# Nanobody mutations at the surface of an NHLP leader peptide

The target is an NHLP leader peptide family natural product from Paenibacillaceae, and the sequence used may represent a single domain.

Target sequence: MSLESLKVQIIKKAWEDPAFKKSLLADPKKAIGEAFGVEIPEKIELKVVEETPTLFYLAIPPQPEEVEDGASNVQLIW

The binder is a 118-residue nanobody (VHH), numbered sequentially along its chain rather than by an antibody scheme.

Starting nanobody: EVQLVESGGGLVQAGGSLRLSCAASGSNLSSNPNRWYRQAPGKQRELVASIGSDGSTDYVDSVKGRFTISRDNAENTLYLQMNSLKPEDTAVYYCWDLVFKDLGIAYWGQGTQVTVSS

Folding the sequences together gives this model.
């Protein structure tokens, strides 16, 4: 199971359930935890934003480290 | 979708035994650390037992010698064998799987109630 798969689940539920979407925008970790049973550590900061047909967000992830044997992985999230 | 589903709870007399099960889907329990937690009314959730991906186990002192954590990798199921139950073991028991271990992101089950009568 990947983080991208979890992201898709969250987005689909937000599309289908207006009450969940409202909760997600207000307090994302609590909403995700209650809906999916997921505990996200306090050290991780999670922000949720709503796009519109004329407002988009571009997330610039940290630059991947060059590491022999690929020990470091960066998830690109659009 | 990751799901952890506990079962096997119930009402039992002191000195009795119960076996809790946690069936996992959407994740492979043997790839991650797994734990059992419990929460008694009005108390904080506390660790009971843990099992590593390598099969190593650990227990809180209050359950050592009475409880045994195990995992069936073929059935993707975590177990807690609870023997010599005491009224103070009364709690909701939760299964826990560290699915995204590099980030510390874990999944919780819904819990199963264990009630030990005197």
């Amino acid at each position: 199971m990947s983080l991208e798969s979890l992201k898709v689940q969250i987005i689909k539920k937000a599309w289908e359930d207006p009450a969940f979407k409202k909760s997600l925008l207000a307090d994302p970790k609590k909403a995700i935890g209650e809906a999916f049973g997921v505990e996200i550590p306090e050290k991780i900061e999670l922000k949720v934003v709503e796009e519109t047909p004329t407002l988009f967000y571009l997330a610039i992830p940290p630059q991947p480290e060059e590491v022999e044997d690929g020990a470091s992985n960066v998830q690109l999230i659009w | 979708e990751v799901q952890l589903v506990e079962s096997g709870g119930g009402l039992v007399q002191a000195g009795g035994s119960l076996r809790l099960s946690c069936a996992a889907s959407g994740s492979n329990l043997s790839s991650n650390p797994n734990r059992w937690y419990r929460q008694a009314p009005g108390k904080q959730r506390e660790l009971v037992a843990s099992i590593g991906s390598d099969g190593s186990t650990d227990y809180v002192d209050s359950v050592k010698g009475r409880f045994t954590i195990s995992r069936d990798n073929a059935e993707n199921t975590l177990y807690l064998q609870m023997n010599s139950l005491k009224p103070e073991d009364t709690a909701v028991y939760y299964c826990w799987d560290l699915v995204f271990k590099d980030l510390g992101i874990a999944y919780w089950g819904q819990g199963t109630q264990v009630t030990v009568s005197s």

The site combines the target's N-terminal M1 and S2, helical L3, L6, Q9 and F36, and loop residues G37 to P41 and I44. The starting nanobody meets it mainly through CDR3, while framework residue W108 hydrogen-bonds to target G37 and E39.

Every structure and outcome here is computed, with no laboratory measurement behind it. Each step mutates the baseline, the best design so far. Mutations lie in CDR3 unless stated otherwise.

## 1. V99I, F100L and L103Y

The predicted effect of V99I, F100L and L103Y is strongly negative. In the starting design, F100 rests against target M1, S2 and L3, L103 also meets L3, and V99 has no lasting contact. The variant cannot be placed reliably, so its contacts offer no explanation, and the baseline stands.

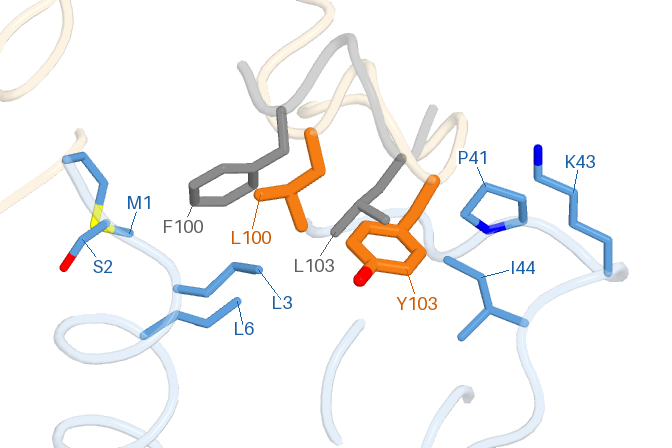
F100L and L103Y are overlaid on the baseline pose near target M1, S2 and L3, with old side chains gray, new ones orange and target residues blue. Each close-up shows one of several predicted models, with close polar atoms joined by dashes; only those that persist from model to model count as bonds in the text.

## 2. S30G, F100D and A106G

Combining S30G in CDR1 with F100D and A106G has a large negative predicted effect, and no dependable pose results. S30 has no regular target contact. Aspartate brings charge to the largely nonpolar patch under F100, while glycine may loosen the backbone where A106 hydrogen-bonds to the backbone of target E39.

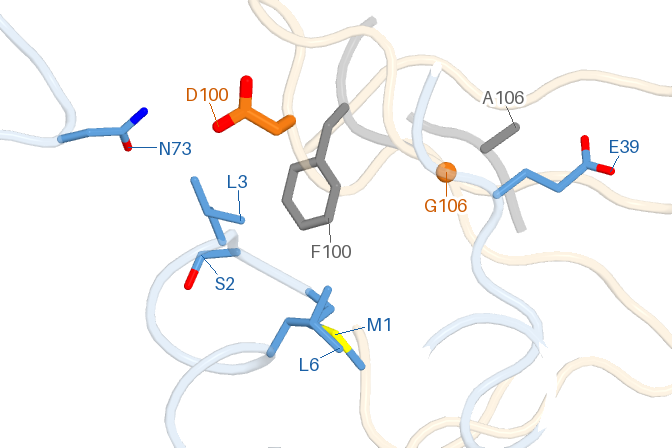
F100D and A106G are shown with target M1, S2, L3 and E39.

## 3. F100L and L103Y

For F100L with L103Y, the predicted effect is again sharply negative. Both residues that touch target L3 change, and the binding arrangement becomes uncertain. V99I is therefore not needed to produce the loss seen in step 1.

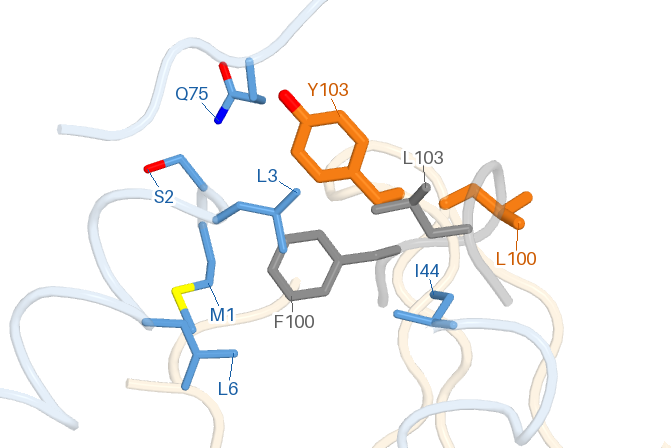
L103Y and F100L are superposed on the baseline pose beside target M1, S2, L3 and I44.

## 4. V99L, F100D and A106G

V99L, F100D and A106G together have a strongly negative predicted effect, with no trustworthy complex. V99 is not a regular contact, and the other two mutations recur from step 2. That pair is the likely cause, although its members are not separated.

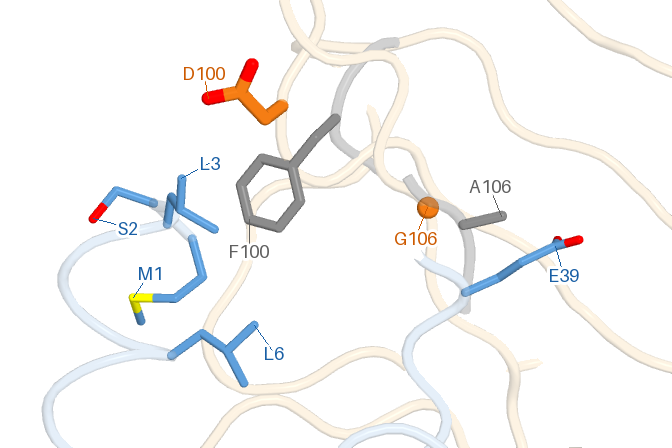
F100D and A106G appear alongside target M1, L3, L6 and E39.

## 5. F100T and G104A

With F100T and G104A, the predicted effect is heavily negative. Threonine offers less nonpolar surface to target M1 and L3. G104 only grazes target E39 and P41, but glycine may permit a turn that alanine disfavors. Without a reliable pose, both explanations remain conjecture.

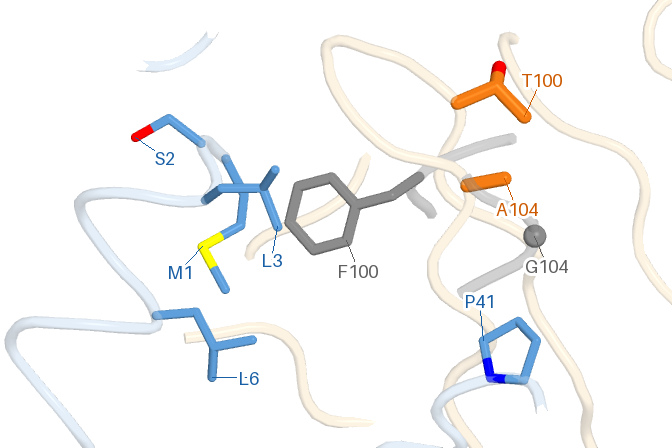
F100T and G104A are placed on the baseline pose near target M1, L3 and P41.

## 6. F100L, L103Y and Y107L

The predicted effect of F100L, L103Y and Y107L is strongly positive, and this variant becomes the baseline. L100 keeps the contacts with target M1, S2 and L3, and Y103 still meets L3. Whereas Y107 lay against target V38, L107 lies against G37. Elsewhere, binder V99 now reaches target M1, and framework V2 gains a backbone hydrogen bond to target Q9.

Only Y107L distinguishes this variant from step 3, so it accounts for the reversal in this background. Glycine has no side chain, and a compact leucine may settle against it more closely than tyrosine can. Whether the other two mutations contribute is unresolved.

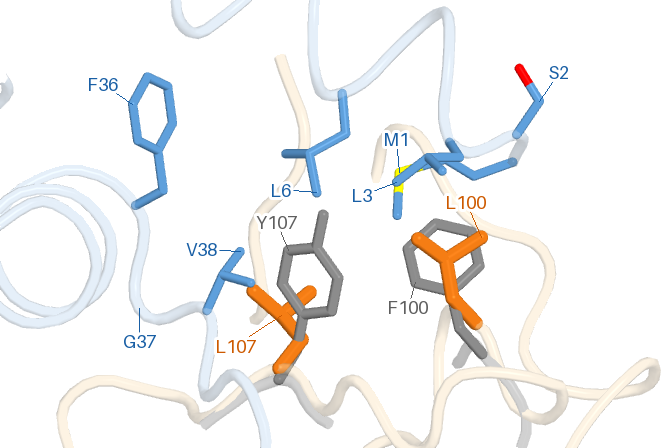
F100L and Y107L are shown with target M1, S2, L3, F36, G37 and V38.

## 7. L100K and I105R

Introducing L100K and I105R has a large negative predicted effect and leaves the pose undetermined. In the baseline, L100 covers the target's N-terminus and I105 nestles against target I40 and I44. Positive charges are probably costly to bury among these mostly hydrophobic residues.

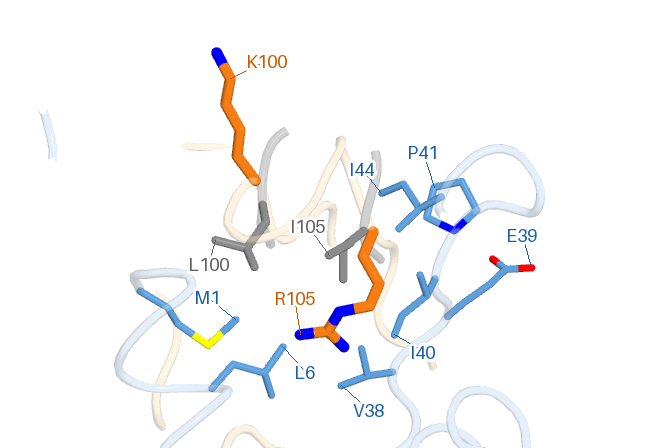
I105R and L100K are overlaid on the baseline pose near target M1, I40 and I44.

## 8. L100V, Y103S and L107F

For L100V, Y103S and L107F, the predicted effect is strongly negative. The first two shorten the side chains that meet target L3, and the third returns an aromatic ring to the position beside target G37. Lost packing or crowding could be responsible, but no credible pose is available to decide.

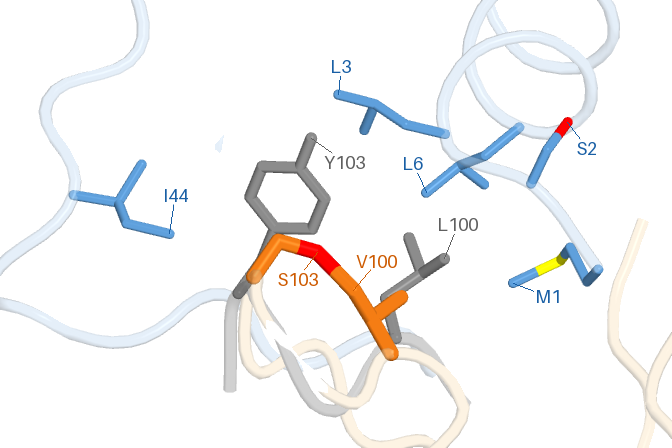
L100V and Y103S are set on the baseline pose beside target M1, S2 and L3.

## 9. D58E, I105L and A106G

D58E in CDR2, together with I105L and A106G, produces a steeply negative predicted effect and an unreliable complex. D58 makes no persistent target contact. Leucine changes the branching presented to target I40 and I44, and glycine may again weaken the backbone pairing with target E39.

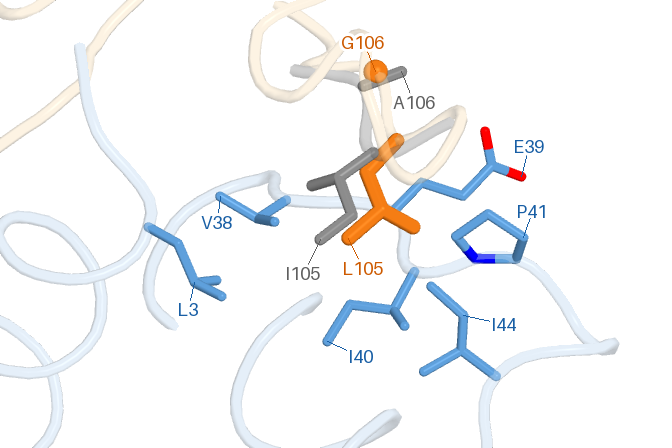
I105L and A106G are superposed on the baseline pose near target E39, I40 and I44.

## 10. L100Y, Y103R and G104Y

The predicted effect of L100Y, Y103R and G104Y is strongly negative, with no settled pose. They put a polar ring against target M1, a charge beside target L3, and considerable bulk near target P41. Any of these could disrupt the fit.

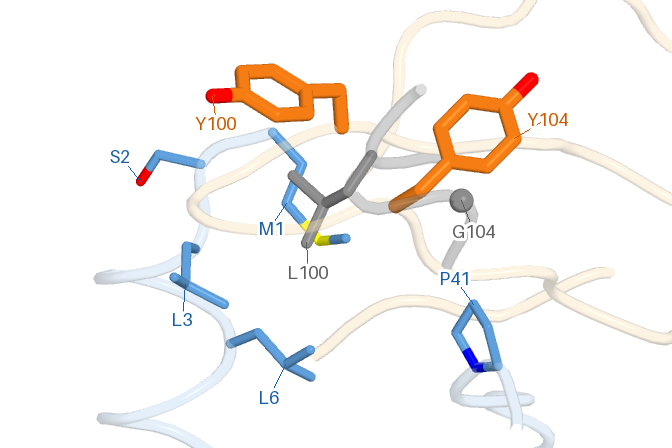
G104Y and L100Y are laid over the baseline pose near target M1, L3 and P41.

## 11. Y103V and L107Y

Pairing Y103V with L107Y gives a large negative predicted effect, and the nanobody is no longer placed with confidence. Valine shortens the reach toward target L3, while tyrosine replaces the leucine against target G37. The result agrees with steps 3 and 6, though Y103V may share responsibility.

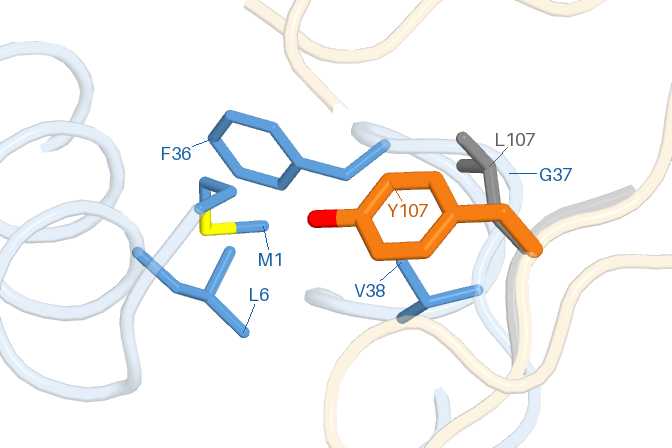
L107Y is shown with target F36, G37 and V38.

## 12. S27F, G104W and I105Y

With S27F in CDR1, G104W and I105Y, the predicted effect is sharply negative. S27 only brushes target M1, G104 skims target E39 and P41, and I105 contacts target I40 and I44. The added rings may not fit, although the pose is too uncertain to locate a clash.

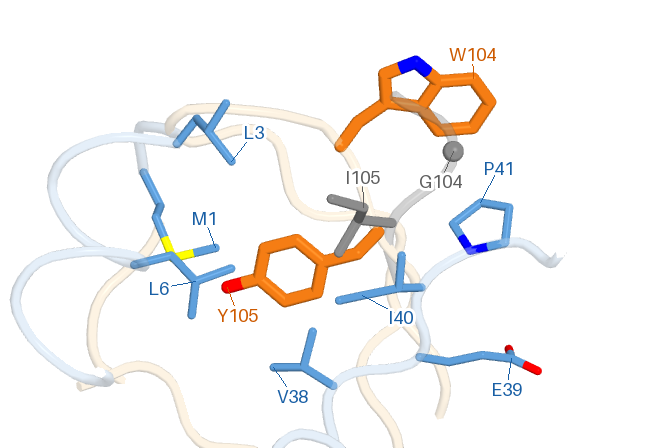
I105Y and G104W are overlaid on the baseline pose near target E39, I40 and P41.

## 13. V99I, G104A and L107I

V99I, G104A and L107I have a strongly negative predicted effect despite their modest chemistry. They enlarge the side chain on target M1, add a methyl near target P41 and shift the branching beside target G37. No dependable complex emerges to show which matters.

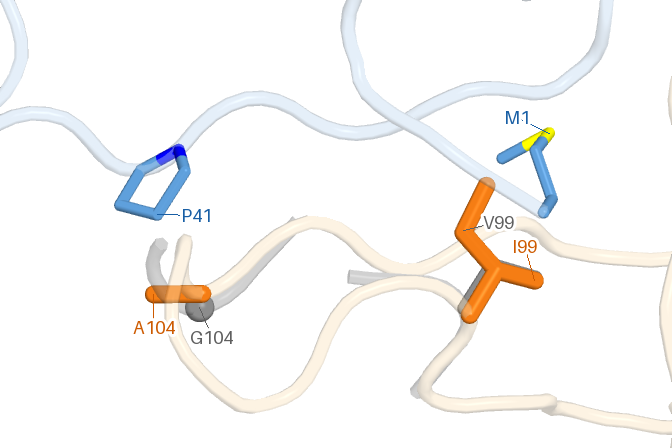
G104A and V99I are placed on the baseline pose beside target M1 and P41.

## 14. S27T, L100F and L107I

For S27T in CDR1, L100F and L107I, the predicted effect is heavily negative. Here a pose survives. F100 retains target M1, S2 and L3 and adds L6, but I107 only skims target F36, G37 and V38, and T27 loses the faint contact with M1. The V2 hydrogen bond to target Q9 and the V99 contact with target M1 both disappear.

These are the contacts gained in step 6, which suggests that they depend on the fit at positions 100 and 107. A wider reach at position 100 does not compensate.

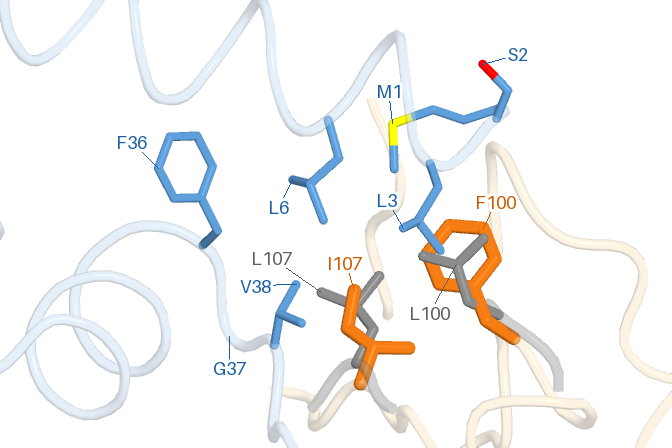
L100F and L107I are shown with target M1, L3, L6, F36, G37 and V38.

## 15. A106G and L107Y

The predicted effect of A106G with L107Y is strongly negative, leaving no reliable pose. Relative to the step 6 baseline, the backbone paired with target E39 gains flexibility and the residue against target G37 gains a ring. Both mutations appear in earlier losses, and either may contribute.

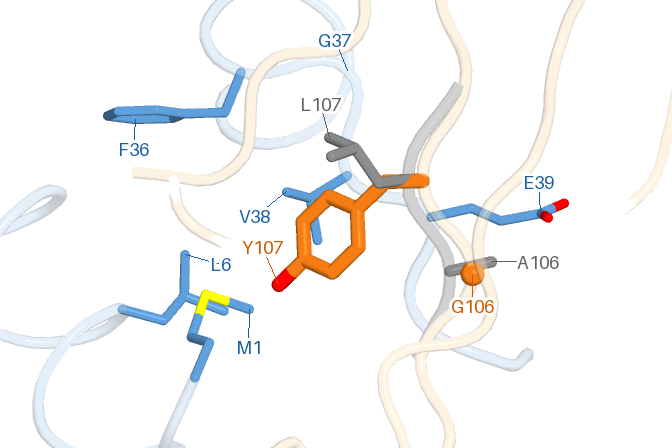
L107Y and A106G are superposed on the baseline pose near target G37, V38 and E39.

## 16. V99I and A106S

V99I with A106S has a positive predicted effect, and both are carried forward. I99 maintains the contact with target M1. S106 preserves the backbone pairing with target E39 and adds another hydrogen bond to it, presumably through its hydroxyl. That bond plausibly explains the gain, but the mutations are not tested separately. Isoleucine at 99 is evidently tolerated here, which points to G104A or L107I in step 13.

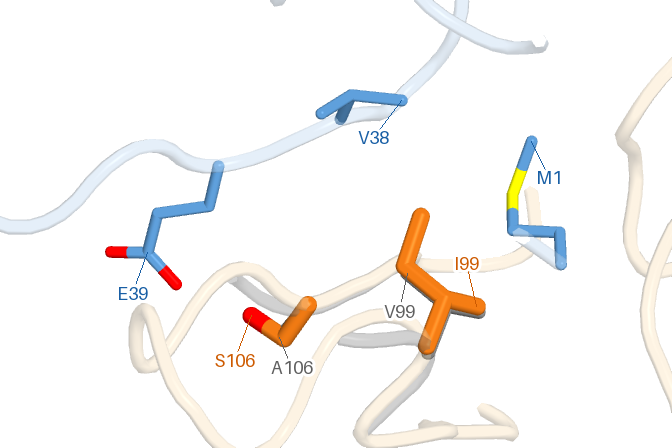
A106S and V99I are shown with target M1, V38 and E39.

## What the predictions favor

The best design is that of step 16, carrying V99I, F100L, L103Y, A106S and Y107L. Its interface is confidently modelled, and its predicted advantage over the start is large.

Final nanobody: EVQLVESGGGLVQAGGSLRLSCAASGSNLSSNPNRWYRQAPGKQRELVASIGSDGSTDYVDSVKGRFTISRDNAENTLYLQMNSLKPEDTAVYYCWDLILKDYGISLWGQGTQVTVSS

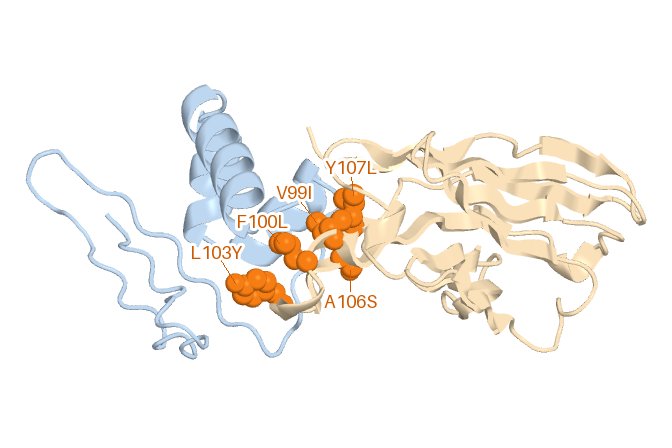
The final complex has the target in pale blue, the binder in pale orange, and side chains that differ from the start as orange spheres.

The predictions favor hydrophobic coverage of the target's N-terminus, with binder I99 and L100 against M1, and L100 and Y103 against L3. Along the target's loop, they favor an aliphatic I105 against I40, a small hydrogen-bonding S106 at E39, and L107 against G37. Leucine at 107 has the most direct support. The framework completes the interface, with V2 bonding to target Q9 and W108 to target G37 and E39.

Changes to avoid include charge at 100, 103 or 105, shortened side chains at 100 or 103, replacement of G104, glycine at 106, and an aromatic residue or isoleucine in place of L107. Nearly all of this evidence comes from combined mutations, so these are cautions rather than individual rules.